# A Minibinder for a Hypothetical Bacterial Protein

The target was a hypothetical protein from Pseudomonadota, or possibly one domain of it. Its binding site combined a helical face with a neighbouring β-strand.

Target sequence: MTIRFWTNNPQGLLNKFKELIEQDEPKGRINTWEQHSEGFRHTARDWKELGLFIPRIADDNKSLIFNMKGVKNAYAYAYYHGHLLQTFIEHLGGRFSSSTFSDSRTKK

Starting 69-residue minibinder: MKETFNFSFARLDVDIDEDNGTVTVTVTPKSGKLPSSEDLFEFFIKVTLAMLKAAEALIKFLKEYKKQQ

Modelled complex:
């Protein structure tokens, strides 16, 4: 189960995502995700313990990939993926050309 | 089933193939426009409902597998 952001600069996209999470300036800051362990989790109390997105750069260097670890239930799965896409559209929409989600277990 | 939703800030394409058990969601940003909070919430709802369909299919599969144990 993966969500992928297509871009010619996936490391730059990931770096900008981190930068907006960490910035002091409130305008444009991402407040709904935080770095935790080896990845990112939602900051809301009801959601933060329900999953973790693990980022990686695709081998061809053409996409940033997030894999969800620790899925607890269907709502957590849906909320995390939907909200990550919303975050990237809202804050990073000019930095990727498209985003795709597919069920990775059906594509072995 | 295939559906397309056009927002001022992005195109959302949802492809649910129930026979193969696949859900594909594609989001293509559109240049230059900041979404209104209402449109961004509607986008979130539509994307999240598509993802929920994928998750429910997965959970149904896992429940049937556990019954066979």
């Amino acid at each position: 189960m993966t969500i992928r952001f297509w871009t010619n600069n996936p490391q730059g996209l990931l770096n900008k995502f981190k930068e907006l999470i960490e910035q002091d300036e409130p305008k444009g800051r991402i407040n709904t995700w935080e770095q935790h362990s080896e990845g990112f989790r939602h900051t809301a109390r009801d959601w933060k313990e329900l999953g973790l997105f693990i980022p990686r750069i695709a081998d061809d260097n053409k996409s940033l990939i997030f894999n969800m670890k620790g899925v607890k239930n269907a709502y957590a799965y849906a909320y995390y993926h939907g909200h990550l896409l919303q975050t990237f559209i809202e804050h990073l929409g000019g930095r990727f050309s498209s985003s795709t989600f597919s069920d990775s277990r059906t594509k072995k | 089933m295939k559906e397309t939703f056009n927002f001022s800030f992005a195109r959302l394409d949802v492809d649910i193939d129930e026979d193969n058990g696949t859900v594909t969601v594609t989001v293509t940003p559109k240049s230059g426009k900041l979404p209104s909070s209402e449109d961004l919430f509607e986008f979130f709802i539509k994307v999240t409902l598509a993802m929920l369909k994928a998750a429910e299919a997965l959970i149904k599969f896992l429940k049937e597998y556990k019954k066979q144990q």

The binder's third strand paired with target Ser99 and Phe101, while its helix lay along the target from Ala74 to Glu90. All structures and binding effects described here were computed, not measured. Each round altered the incumbent, the best design so far. Residues belong to the binder unless marked as the target's.

## The paired strand and the start of the helix

Round 1 combined Ala10Ser and Phe43Tyr, and predicted binding strength shrank sharply. Ala10 had grazed target Ile89, while Phe43 had rested against target Leu85, Gln86 and Ile89. The variant could not be placed reliably. New hydroxyls may have suited this largely nonpolar patch poorly.

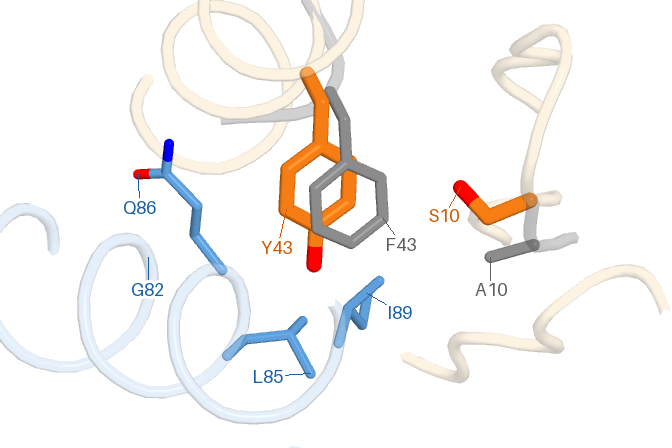
Phe43Tyr and Ala10Ser near target Gly82, Leu85, Gln86 and Ile89, with old side chains gray, new ones orange and target residues blue. Dashes in these pictures mark polar contacts in a single prediction; the description keeps to bonds found in a majority of the models.

Round 2 tried Pro29Leu and Ala54Met, and the prediction was, in a word, worse. Leu29 added a backbone hydrogen bond to target Ser97, and Met54 reached beyond target Phe101 to Tyr77 and Asp103. Val27 and Phe43 lost some packing, but the contacts did not clearly explain the decline.

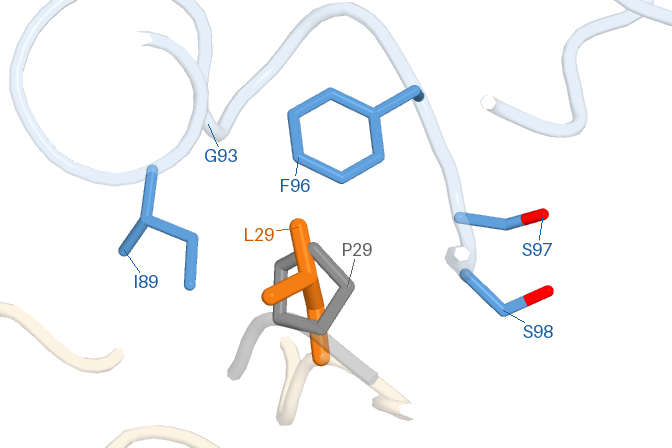
Pro29Leu near target Ile89, Gly93, Phe96 and Ser97.

In round 3, Val23Gly, Phe44Glu and Ala54Val were together predicted to benefit binding. Phe44 had covered target Tyr79, Gly82, His83 and Gln86; Glu44 kept the last two and hydrogen-bonded to the histidine. Positions 23 and 54 kept their partners. Glutamate plausibly suited its polar neighbours, though its effect was not isolated. All three changes were carried forward.

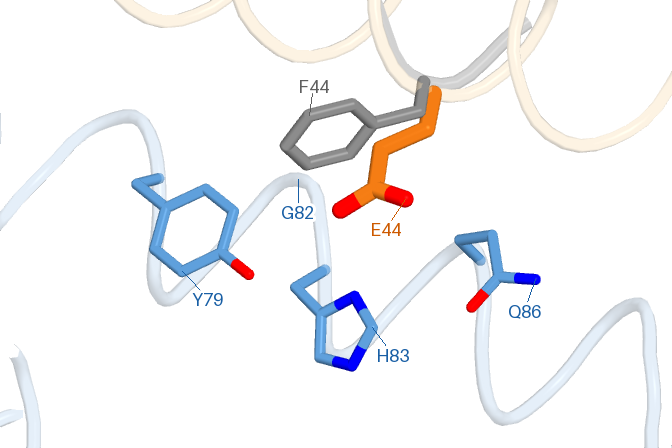
Phe44Glu near target Tyr79, Gly82, His83 and Gln86.

With Leu40Tyr in round 4, modelled binding trailed the incumbent's by far. Leucine had touched target Glu90, whereas tyrosine lay against target Gln86 and hydrogen-bonded to its backbone. Glu44 also lost its packing against target His83, suggesting that the large ring disturbed the helix's fit.

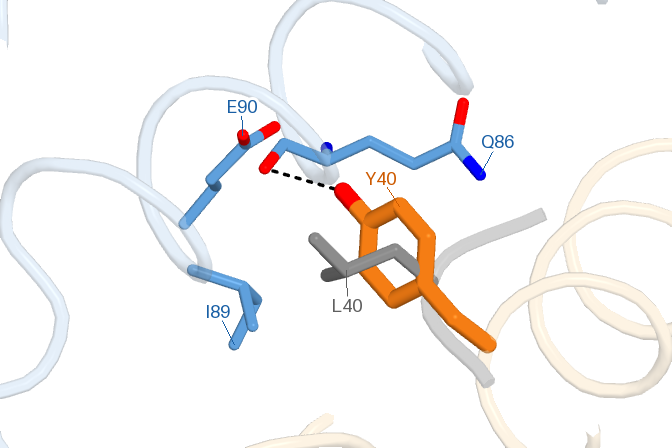
Leu40Tyr near target Gln86, Ile89 and Glu90.

For round 5's variant, Val27Ser, Phe43Asp and Leu52Val, expected binding strength fell steeply. Val27 and Phe43 had shared target Ile89, and Leu52 had covered target Ala74, Tyr75 and Ala78. No dependable complex emerged, perhaps because serine and charged aspartate were costly to bury.

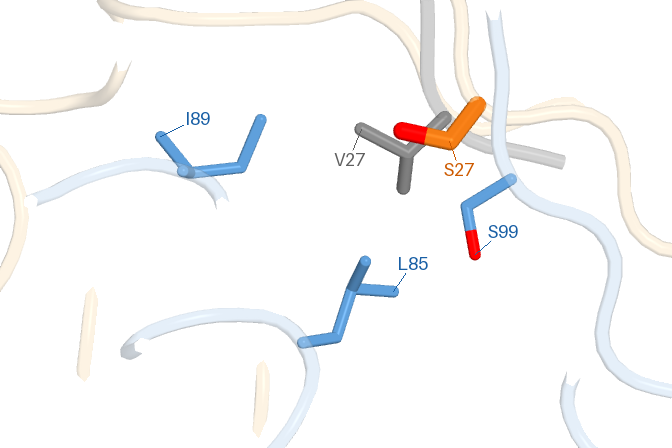
Val27Ser, overlaid on the earlier pose, near target Leu85, Ile89 and Ser99.

## Along the binder helix

Round 6 brought Thr26Ile, Phe43Ile and Leu58Tyr, and the computed verdict was neutral. Tyr58 exchanged target Met1 for Ser104 and Arg105, hydrogen-bonding to the serine, while both isoleucines made only faint contact. The binder shifted, losing Val25's backbone bond to target Phe101 but gaining bonds to target Asp103 and Arg105. These effects apparently balanced, and the incumbent stayed.

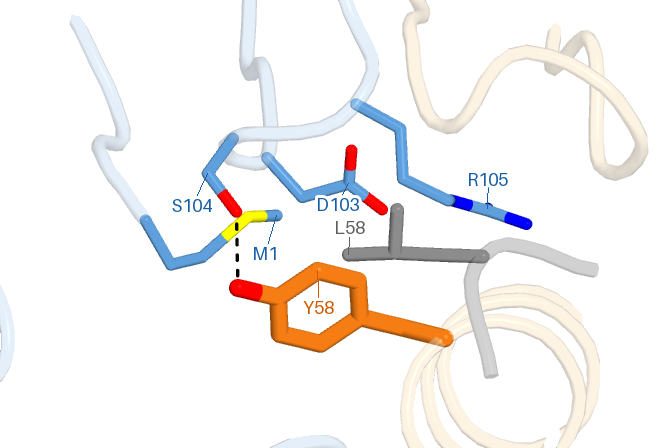
Leu58Tyr near target Met1, Ser104 and Arg105.

In round 7, Val47Glu with Val54Leu was predicted to be highly detrimental. Val47 had leaned on target Leu85, which glutamate scarcely reached. Leu54 extended beyond target Phe101 to Met1 and Ser102. Charge beside a nonpolar surface, crowding at position 54, or both could have been responsible.

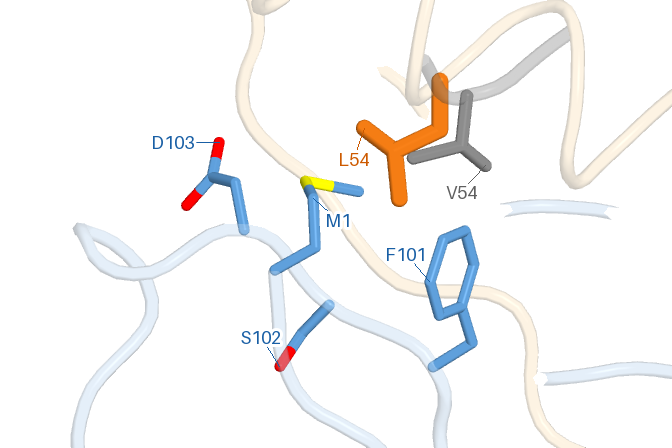
Val54Leu near target Met1, Phe101 and Ser102.

With Leu52Pro, Ala55Val and Phe61His in round 8, predicted binding fell far behind the incumbent's. Leu52 and Ala55 had met the target helix, while Phe61 had no steady partner. The variant had no trustworthy placement. Proline, which interrupts helical hydrogen bonding, was a likely but unproven cause.

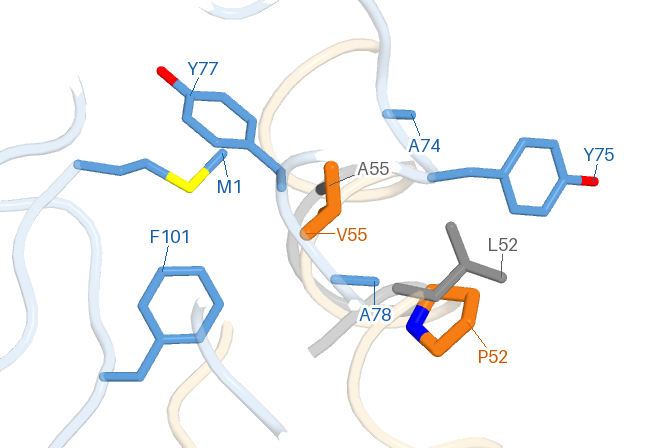
Ala55Val and Leu52Pro near target Ala74, Tyr75, Tyr77 and Ala78.

For Asn20Glu with Leu52Met in round 9, computed binding strength persisted. In a loop, Glu20 gained a backbone hydrogen bond with target Arg105, while Met52 kept target Ala78 but released Ala74 and Tyr75. The trade seemed even, and neither change was kept.

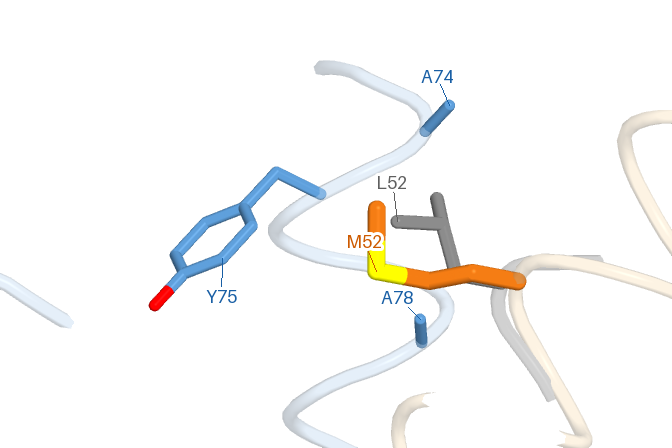
Leu52Met near target Ala74, Tyr75 and Ala78.

## The ends of the paired strand

Round 10 paired Thr22Gln with Pro29Leu, and the prediction was, in a word, better. Position 22 loosened its contact with target Thr106. Leu29 again bonded to the backbone of target Ser97 and added packing there and at target Gly93. Unlike proline, leucine has a backbone NH to donate, which may have extended the strand pairing. Its different fate in round 2 suggested that the accompanying changes mattered. Both changes entered the incumbent.

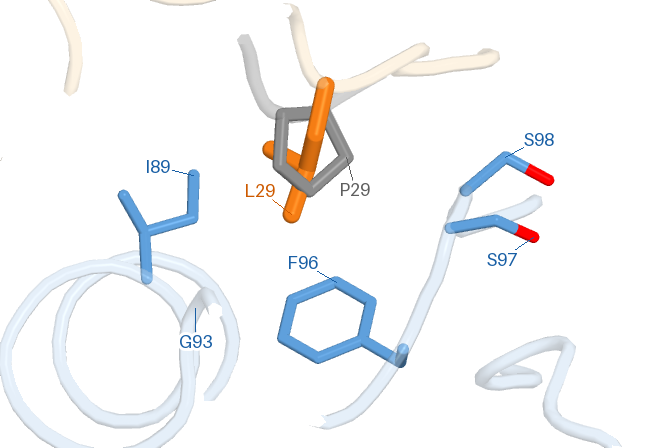
Pro29Leu beside target Ile89, Gly93, Phe96 and Ser97.

In round 11, Gly23Met, Phe43Asn and Leu58Phe were modelled as severely detrimental to binding. Gly23 had skimmed the target strand, Leu58 had touched target Met1, and Phe43 had covered target Leu85 and Ile89. No reliable arrangement remained to inspect, but a more polar residue at position 43 was again a suspect.

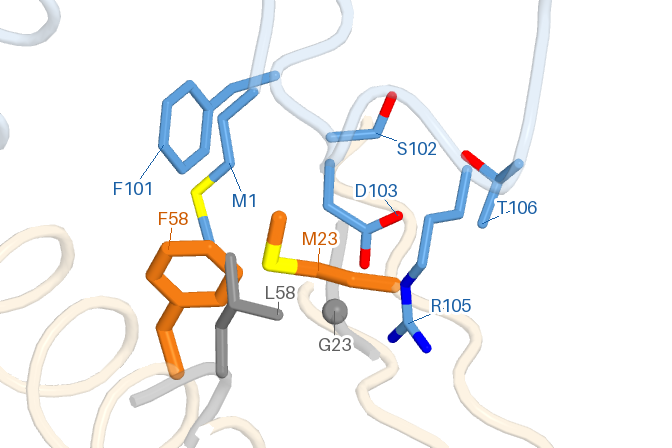
Leu58Phe and Gly23Met, overlaid on the earlier pose, near target Met1, Phe101 and Asp103.

## The two ends of the helical interface

With Leu40Asp and Leu58Phe in round 12, expected binding trailed the incumbent's. Leu40 had spanned target Gln86, Ile89 and Glu90; aspartate merely brushed the glutamine, and Glu44 lost its bond to target His83. Phe58 kept target Met1 and added Asp103. Lost packing or repulsion from target Glu90 may have outweighed that addition.

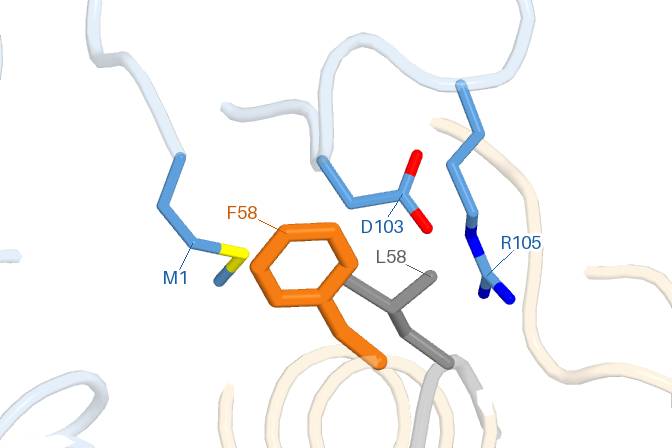
Leu58Phe near target Met1, Asp103 and Arg105.

For Ala55Ile in round 13, predicted binding strength grew. Alanine had hardly reached the target, whereas isoleucine nestled against target Ala74, Tyr77, Ala78 and Phe101. Although Leu40, Met51 and Leu58 gave up some packing, the larger hydrophobic side chain apparently filled an underused hollow. This lone change earned the credit and was kept.

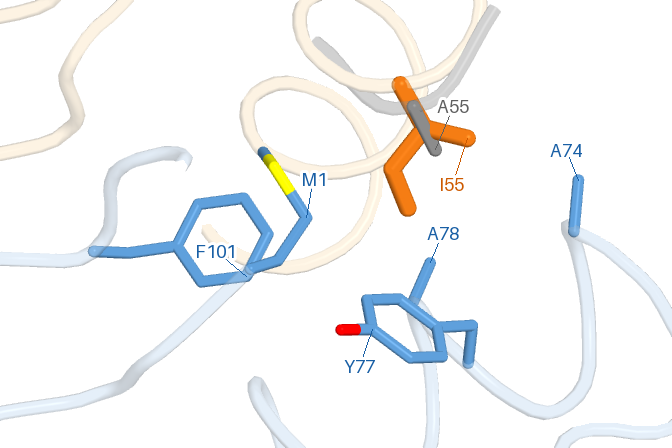
Ala55Ile near target Ala74, Tyr77, Ala78 and Phe101.

Round 14 tested Leu40Ala, and the computed result was simply worse. Leucine's contact with target Glu90 vanished, leaving a glancing touch on target Gln86. Alanine was probably too short to reach across this gap.

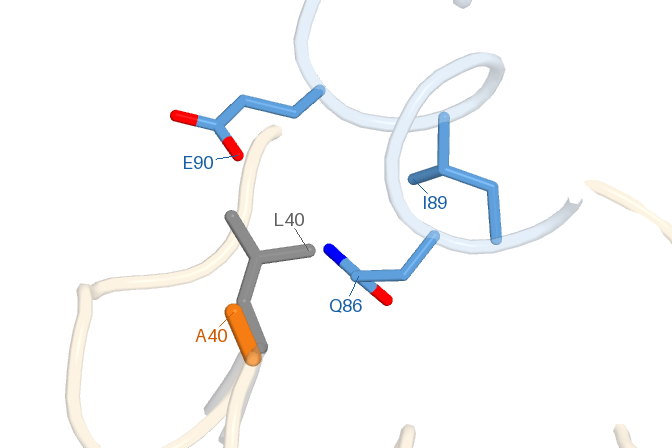
Leu40Ala near target Gln86, Ile89 and Glu90.

In round 15, Gly21Tyr, Val25Thr and Leu52Trp were predicted to harm binding. Position 21 lost its backbone bond to target Arg105. Thr25 kept the backbone bond to target Phe101 but not the packing, and both Trp52 and Ile55 lost target Ala74. Any of these losses could have contributed.

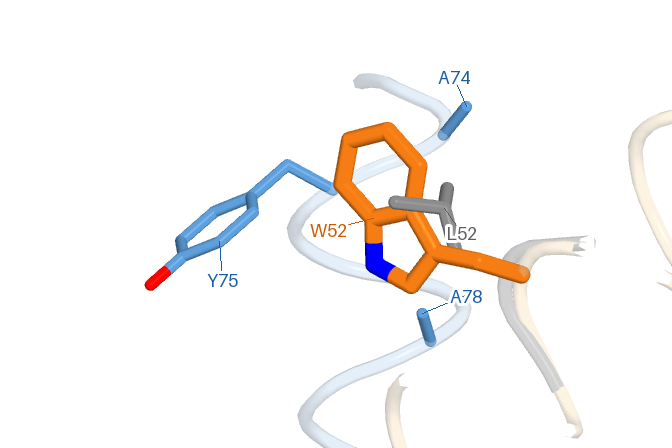
Leu52Trp near target Ala74, Tyr75 and Ala78.

With Thr24Val, Thr48Ile and Ile59Asp in round 16, modelled binding resembled the incumbent's. Position 24 stayed peripheral, Ile48 reached beyond target Ala78 to Tyr79 and Gly82, and Asp59 replaced a faint touch on target Ala74 with a salt bridge to target Arg105. The contacts did not explain the absence of a gain, and the incumbent stood.

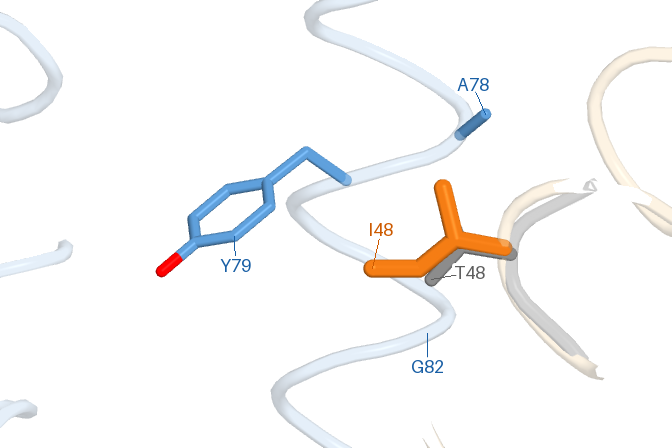
Thr48Ile near target Ala78, Tyr79 and Gly82.

## The whole interface

The best design came from round 13 and carried Thr22Gln, Val23Gly, Pro29Leu, Phe44Glu, Ala54Val and Ala55Ile. Its predicted binding far surpassed that of the starting design, and its interface was modelled with confidence.

Final sequence: MKETFNFSFARLDVDIDEDNGQGTVTVTLKSGKLPSSEDLFEFEIKVTLAMLKVIEALIKFLKEYKKQQ

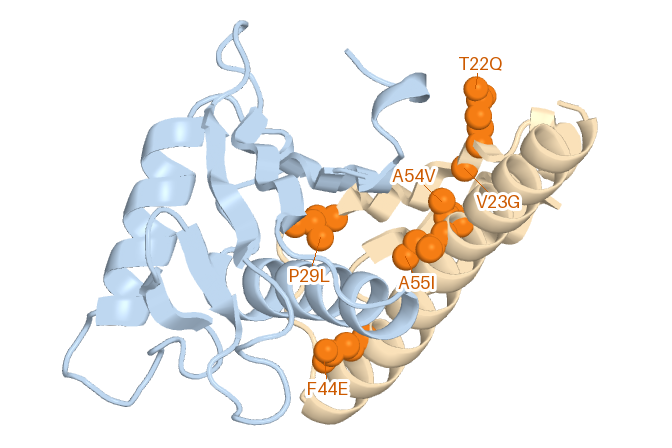
The final complex, with the target pale blue, the binder pale orange and side chains that differ from the start as orange spheres.

The predictions favored a strand whose Val25, Val27 and Leu29 supplied both hydrophobic packing and backbone bonds to target Phe101, Ser99 and Ser97. On the helix, they favored a medium-sized nonpolar leucine at 40, Phe43 over target Leu85 and Ile89, and Met51, Leu52, Val54 and especially Ile55 around target Ala78 and Phe101. Polar Glu44 beside target His83 belonged to a favored combination.

They disfavored tyrosine or alanine at position 40. On the less certain evidence of combined changes, they also argued against polar side chains at 25, 27 and 43, charge at 40 or 47, residues larger than valine at 54, and proline within the helix.